The target is a MoaD/ThiS family protein from a Gemmatimonadaceae bacterium.

Target sequence: MITIELPRSLIGPNDKGTIVLQENFRTVGDAIRALETHTPAAIDSVLDERGNLRQHVNVFLNAENTRFLNGLDTPAPDGSRIFVIGAISGG

Starting minibinder sequence: SLQDKMALAESLLAQARALIQMHGIKSKEIKRMLREAEAHHRRLARDGEVTAREVRSLMEQVLEVFRKINPAVEEIEAAANQ

Predicted starting complex, target first:
């Protein structure tokens, strides 16, 4: 079970900001890709066309920015909380 | 670097403040949590000698503000739909 917290700026009104995925995932990237069936618009805001994190997007695994770990290949243990936050949005 | 992490925390705090204003969040708890995180950031920025543990503690505090904002917005939106 993985919990993903999405920023309000990436989701529409009435969308849930907290998504609980009942599955197990090997990596943070696999968990994020599973969002395609829940909130497809958010996945485009998180990943570029090559499947990499967009430059302005930060993904935290238990409060550690995955950029300082293994990026999307960072292992995602069962029970982990993943935060997805855009650092700066042009106004 | 720890400096990059501190700059990110500052950016996220500004984003959280903007969200509170945009959605009209009135929660005293959320506003207090934001003010406490901002003060924490200022203290660490002034100290000049920040540890990885201190920066992680700040980031946990910042992310908890965002976690509280999500259900607060959902509540506001649900009330507006009644």
């Amino acid at each position: 079970m993985i919990t993903i917290e999405l920023p309000r700026s990436l989701i529409g009104p009435n969308d849930k900001g907290t998504i609980v995925l009942q599955e197990n995932f090997r990596t943070v990237g696999d968990a994020i890709r599973a969002l395609e069936t829940h909130t497809p618009a958010a996945i485009d805001s998180v990943l570029d066309e090559r499947g990499n994190l967009r430059q302005h997007v930060n993904v935290f695994l238990n409060a550690e920015n995955t950029r300082f770990l293994n990026g999307l290949d960072t292992p995602a243990p069962d029970g982990s909380r993943i935060f997805v936050i855009g650092a700066i949005s042009g106004g | 670097s720890l400096q990059d992490k501190m700059a990110l925390a500052e950016s996220l705090l500004a984003q959280a403040r903007a969200l509170i204003q945009m959605h009209g969040i009135k929660s005293k708890e959320i506003k207090r949590m934001l003010r406490e995180a901002e003060a924490h950031h200022r203290r660490l920025a002034r100290d000049g000698e920040v540890t990885a543990r201190e920066v992680r503690s700040l980031m946990e505090q910042v992310l908890e503000v965002f976690r509280k904002i999500n259900p607060a917005v959902e509540e506001i939106e649900a009330a507006a739909n009644q």

Every structure and binding outcome described here is a computational prediction, not a measurement.

Can you tell me if lysine in place of the binder's Gln15 compromises binding?

Result: No, predicted binding is intact, and the starting design remains the current lead. In the first helix, Gln15 hydrogen-bonds to the backbone of target Gly86. Lysine keeps that bond and adds packing against target Ile85. Losses elsewhere may offset this: binder Arg56 gives up its salt bridge to target Glu64, and binder Asn70 parts from target Gly17.

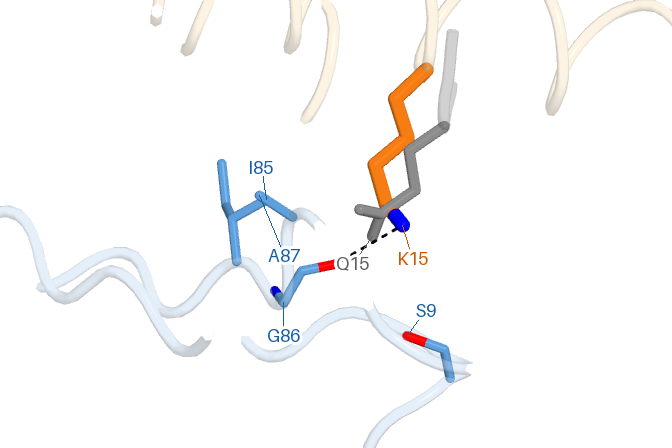
Lysine in place of Gln15 near target Ile85 and Gly86, with the old side chain gray, the new one orange and target residues blue. Dashes in these pictures mark polar contacts in a single prediction; only those that persist from model to model count as bonds in the text.

Can you tell me whether aspartate in place of the binder's Ser11 affects binding?

Result: It doesn't appear to in the prediction, so the change is left behind. This first-helix serine only grazes target Ile88, and aspartate finds no lasting partner. Binder Glu77 loses a hydrogen bond to the backbone of target Asn14, at no evident cost.

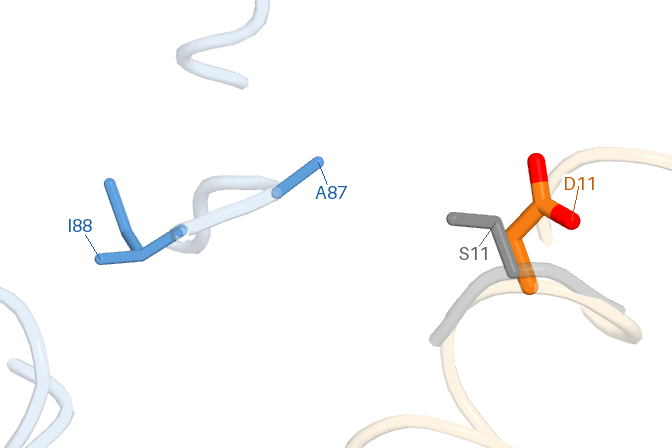
Aspartate in place of Ser11, with target Ala87 and Ile88.

Does lysine in place of the binder's Pro71 reduce affinity for the target?

Result: No, predicted affinity increases, and this design becomes the current lead. Neither residue makes steady contact with the target, so the benefit is probably indirect. Proline lacks the backbone hydrogen that a helix needs, and replacing it may let the third helix settle better. Binder Asp4, Leu8 and Phe66 gain packing against target Phe68, Asn65 and Phe83, respectively, although binder Arg56 loses its salt bridge and binder Asn70 its hydrogen bonds to the target's backbone.

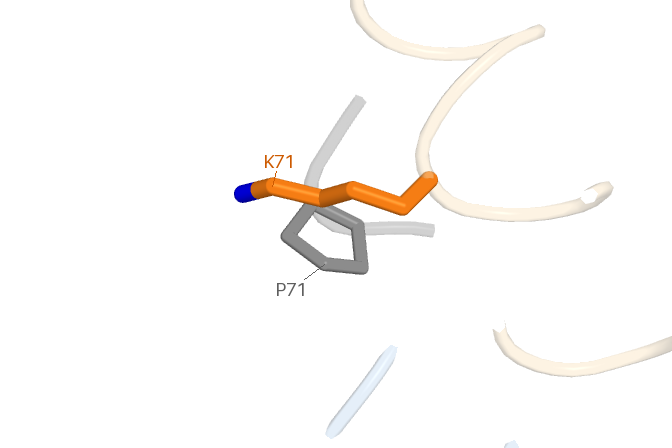
Lysine in place of Pro71, with no target residue close enough to be drawn.

True or false: would methionine in place of the binder's Leu8 boost affinity?

Result: False; computed affinity stays level, and leucine is retained. From the first helix, leucine packs against target Phe60 and Asn65. The longer, more flexible methionine keeps Asn65 but trades Phe60 for Phe68, apparently an even exchange of aromatic partners.

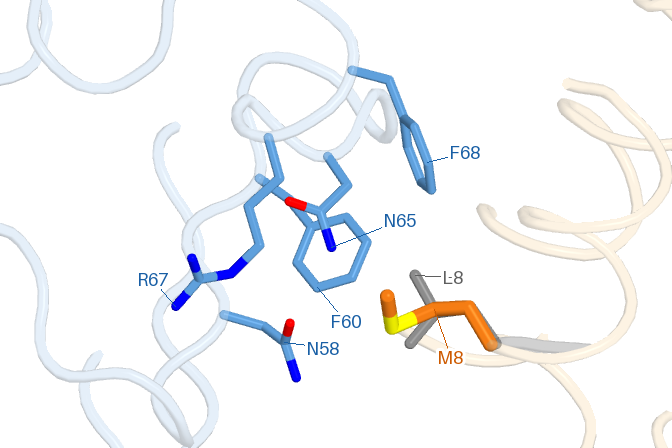
Methionine in place of Leu8, with target Phe60, Asn65 and Phe68.

Should I expect lysine in place of the binder's Gln15, now alongside Lys71, to leave binding intact or change it?

Result: Expect it to change for the better, making this design the current lead. Glutamine here bonds to the backbone of target Gly86 and rests against target Ile88. Lysine lays its carbon chain against target Ile85 and bonds to the backbone of Ile88, a plausible fit for a long side chain with a polar tip. The same change was neutral with Pro71 present, so its value seems to depend on the rest of the binder.

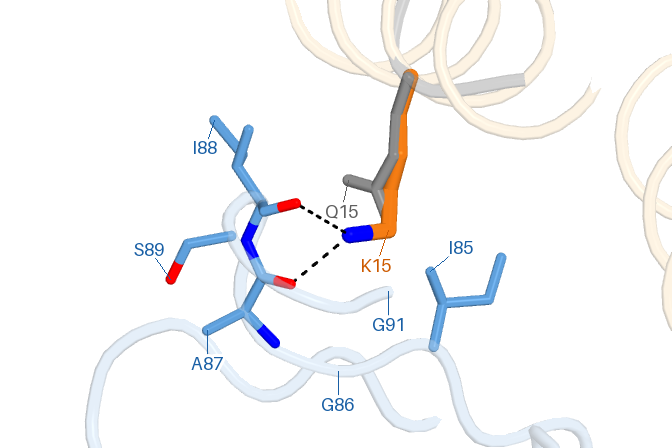
Lysine in place of Gln15, with target Ile85, Gly86 and Ile88.

With Lys15 and Lys71 both present, does methionine in place of the binder's Leu8 bring stronger binding?

Result: No; modelled binding matches the current lead, which keeps its leucine. Packing against target Phe60 and Asn65 gives way to mere brushes with target Asn58 and Asn65. Since less contact costs nothing apparent, this position seems fairly forgiving.

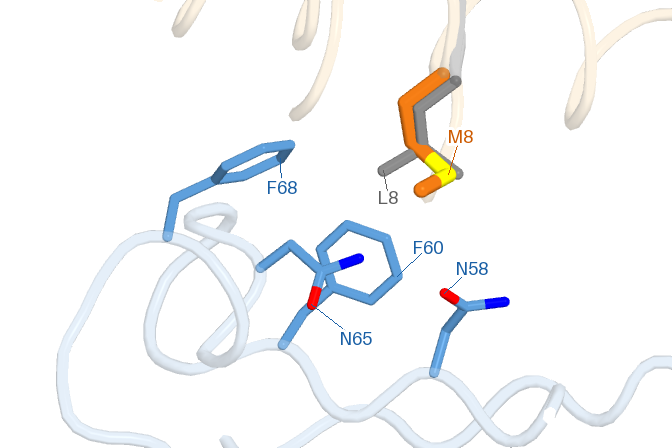
Methionine in place of Leu8, with target Asn58, Phe60 and Asn65.

Can you tell me if aspartate in place of the binder's Glu74 compromises binding?

Result: Yes, binding is predicted to suffer, and the change is dropped. Glu74, in the third helix, both packs against target Arg8 and forms a salt bridge with it. Aspartate, one carbon shorter, keeps the bridge but loses the packing, which suggests that reach matters as well as charge.

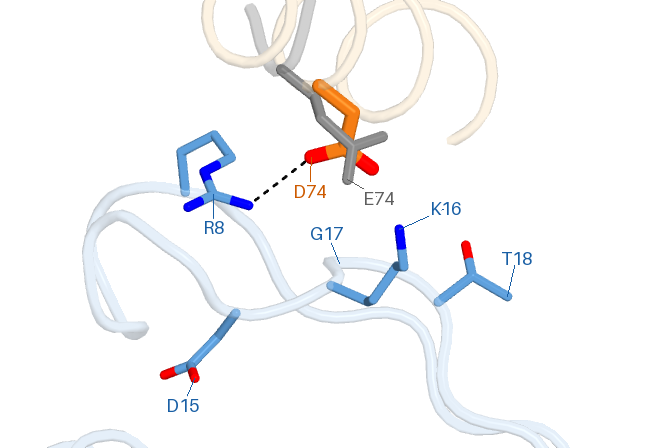
Aspartate in place of Glu74, with target Arg8, Lys16 and Gly17.

Can you tell me whether alanine in place of the binder's Glu77 affects binding?

Result: It seems to: computed binding weakens, so glutamate stays. About a helical turn beyond Glu74, it makes another salt bridge to target Arg8. Alanine is small and nonpolar and has no steady target contact. New packing between binder Asn70 and target Pro7 evidently does not make up the loss.

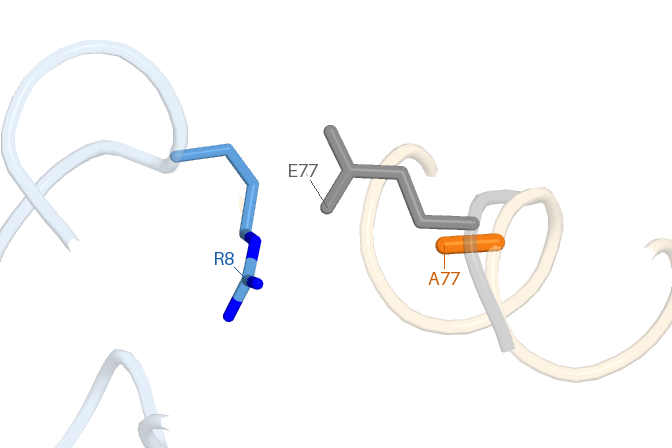
Alanine in place of Glu77, with target Arg8.

Does phenylalanine in place of the binder's Leu12 reduce affinity?

Result: Yes, predicted affinity decreases, and the current lead stands. This first-helix leucine lies against Phe60 and Ile85 on the target's strands. Phenylalanine keeps both and also reaches target Asn58, but binder Lys15 loses its packing on Ile85. The rigid ring may crowd a space that leucine already fills well.

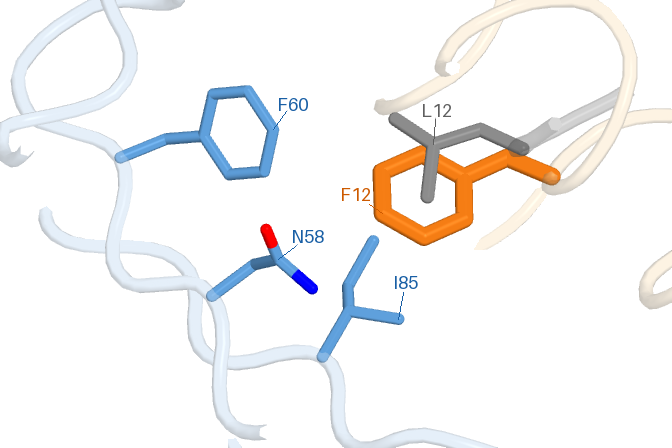
Phenylalanine in place of Leu12, with target Asn58, Phe60 and Ile85.

True or false: would methionine in place of the binder's Lys15 boost affinity?

Result: False; modelled affinity goes down, and lysine is kept. Methionine packs against target Gly86 and Ile88, but gives up lysine's contact with Ile85 and its hydrogen bond to the Ile88 backbone. Glutamine and lysine can both donate a hydrogen bond to this stretch of backbone, and methionine's inability to do so may explain the drop.

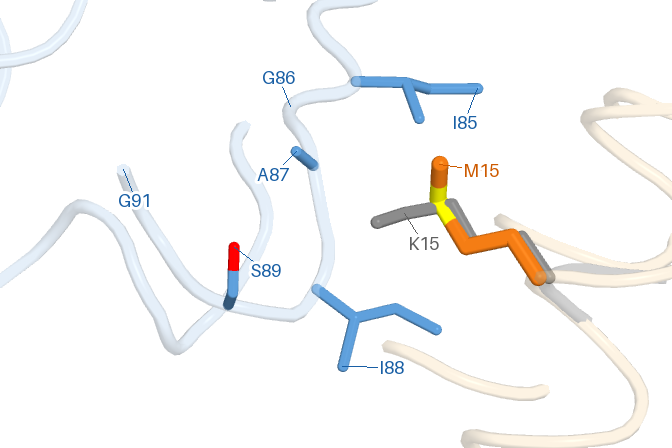
Methionine in place of Lys15, with target Ile85, Gly86 and Ile88.

Should I expect glycine in place of the binder's Leu63 to leave binding intact or change it?

Result: Expect a large change for the worse, so this design is set aside. From the third helix, leucine fills a hydrophobic patch formed by target Phe60, Ala63 and Phe83. With glycine, the prediction cannot place the binder on the target with confidence. Removing the side chain probably leaves a cavity, and glycine's flexibility may also loosen the helix.

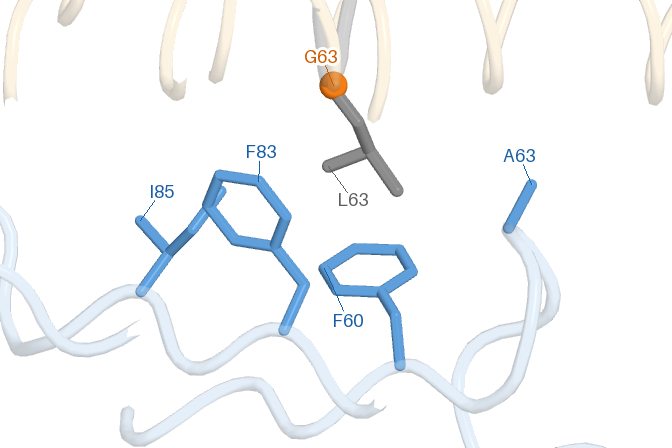
Glycine in place of Leu63, laid onto the earlier design's pose, with target Phe60, Ala63 and Phe83.

Does valine in place of the binder's Leu63 bring stronger binding than the current lead's?

Result: No, predicted binding weakens, though less than with glycine, and leucine stays. Valine touches target Phe60 and Phe83 but misses target Ala63. Other contacts shift too, and the losses include binder Leu8's packing on Phe60 and binder Glu74's salt bridge to target Arg8. Both replacements suggest that the patch needs leucine's bulk and reach.

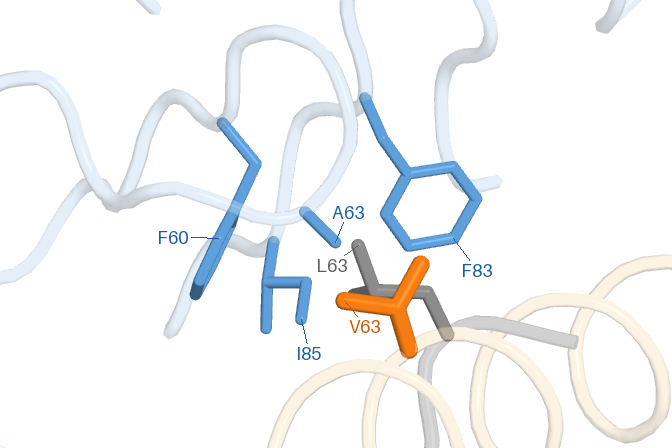
Valine in place of Leu63, with target Phe60, Ala63 and Phe83.

Can you tell me if phenylalanine in place of the binder's Met59 compromises binding?

Result: No, modelled binding holds, but without a gain the change is not adopted. This third-helix methionine packs against target Phe60 and Ala63. Phenylalanine keeps only Phe60, which binder Leu8 stops touching. The ring's broad face may compensate for those losses.

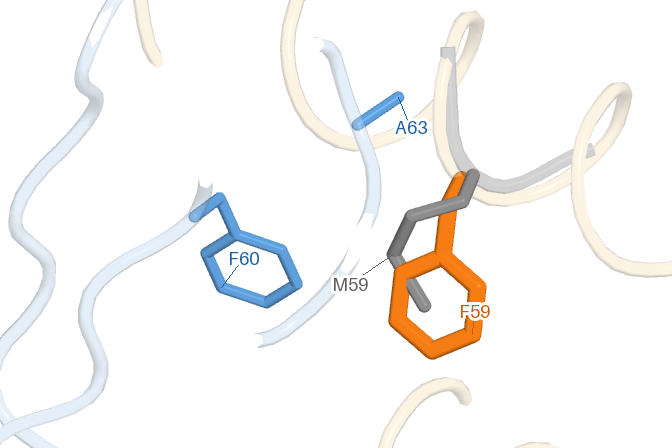
Phenylalanine in place of Met59, with target Phe60 and Ala63.

Can you tell me whether tyrosine in place of the binder's Arg67 affects binding?

Result: It seems to: predicted binding improves, and this design becomes the current lead. Both side chains reach from the third helix to pack against target Glu5 and Phe83, so the list of partners does not explain the gain. An aromatic ring may sit better against Phe83 than a flexible, charged arginine does. Binder Lys71 also gains a hydrogen bond to target Thr18, which may contribute.

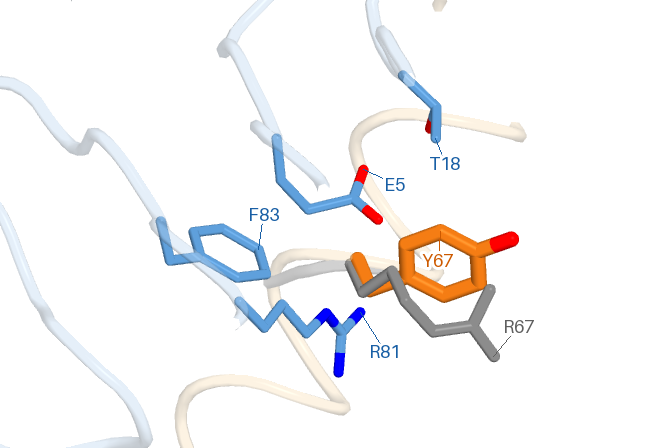
Tyrosine in place of Arg67, with target Glu5, Thr18 and Phe83.

Does serine in place of the binder's Asn70 reduce affinity?

Result: Yes, computed affinity falls, so asparagine remains. Its amide extends from the third helix to hydrogen-bond with the backbone of target Leu6. Serine seems too short for this and only skims target Leu6 and Arg8. Binder Phe66 also loses its packing on target Phe83, and new contacts from binder Leu12 and Asn81 do not appear to compensate.

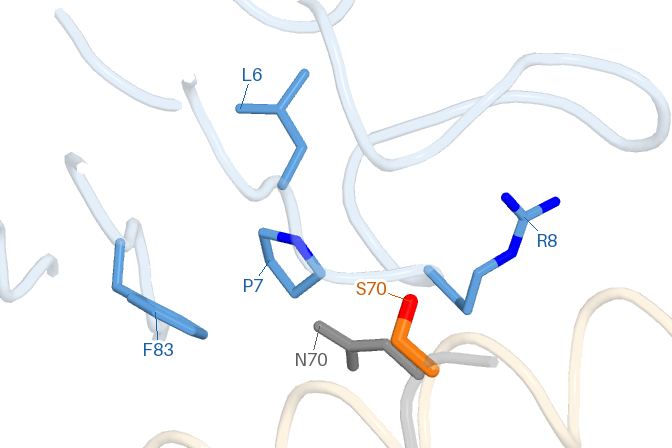
Serine in place of Asn70, with target Leu6, Arg8 and Phe83.

True or false: would lysine in place of the binder's Glu74 boost affinity?

Result: False; predicted affinity drops sharply, and the change is discarded. Lysine still packs against target Arg8, but glutamate's salt bridge and its hydrogen bond to the backbone of target Gly17 are gone. Two positive charges now sit close together, and their repulsion probably explains why this design fares worse than the one with aspartate.

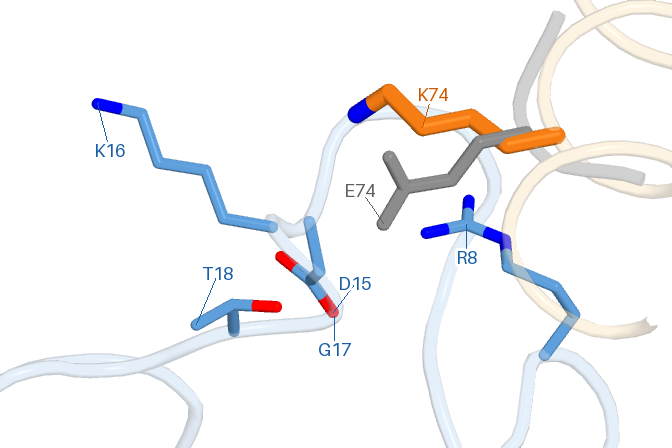
Lysine in place of Glu74, with target Arg8, Lys16 and Gly17.

Should I expect glutamine in place of the binder's Glu77 to leave binding intact or change it?

Result: Expect it to stay intact, and the current lead keeps its glutamate. Glutamine replaces the salt bridge to target Arg8 with a hydrogen bond. Taken with the loss seen for alanine, this suggests that the position needs a polar group that reaches Arg8, though not necessarily a charged one.

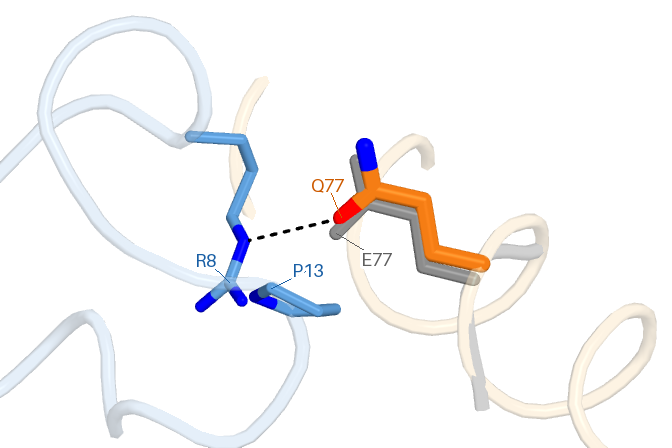
Glutamine in place of Glu77, with target Arg8 and Pro13.

The best design overall carries lysine in place of Gln15, tyrosine in place of Arg67 and lysine in place of Pro71. It is predicted to bind far better than the starting design, with a confidently modelled interface.

Final sequence: SLQDKMALAESLLAKARALIQMHGIKSKEIKRMLREAEAHHRRLARDGEVTAREVRSLMEQVLEVFYKINKAVEEIEAAANQ

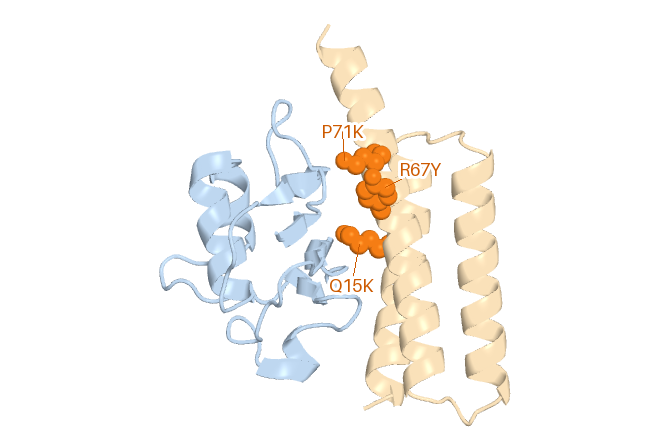
The whole final complex, with the target pale blue, the binder pale orange and the side chains that differ from the start as orange spheres.

The predictions favor a binder that covers the target's hydrophobic patch of Phe60, Ala63, Phe83 and Ile85 with well-fitted side chains. Leucine is preferred at binder positions 12 and 63, and tyrosine over arginine at 67. Positions 8 and 59 are more tolerant, accepting methionine and phenylalanine, respectively.

Around that patch, the predictions favor polar side chains long enough to reach their partners. In the binder, these are lysine at 15 for the target's backbone near Gly86 and Ile88, asparagine at 70 for the backbone of target Leu6, and glutamate at 74 with glutamate or glutamine at 77 for target Arg8. Lysine at 71 seems to suit the helix better than proline, and in the final design it bonds to target Thr18.

The choices to avoid, on these predictions, are above all glycine at binder position 63 and a positive charge at 74. Smaller predicted penalties come from valine at 63, phenylalanine at 12, methionine at 15 and shortened side chains at 70, 74 or 77.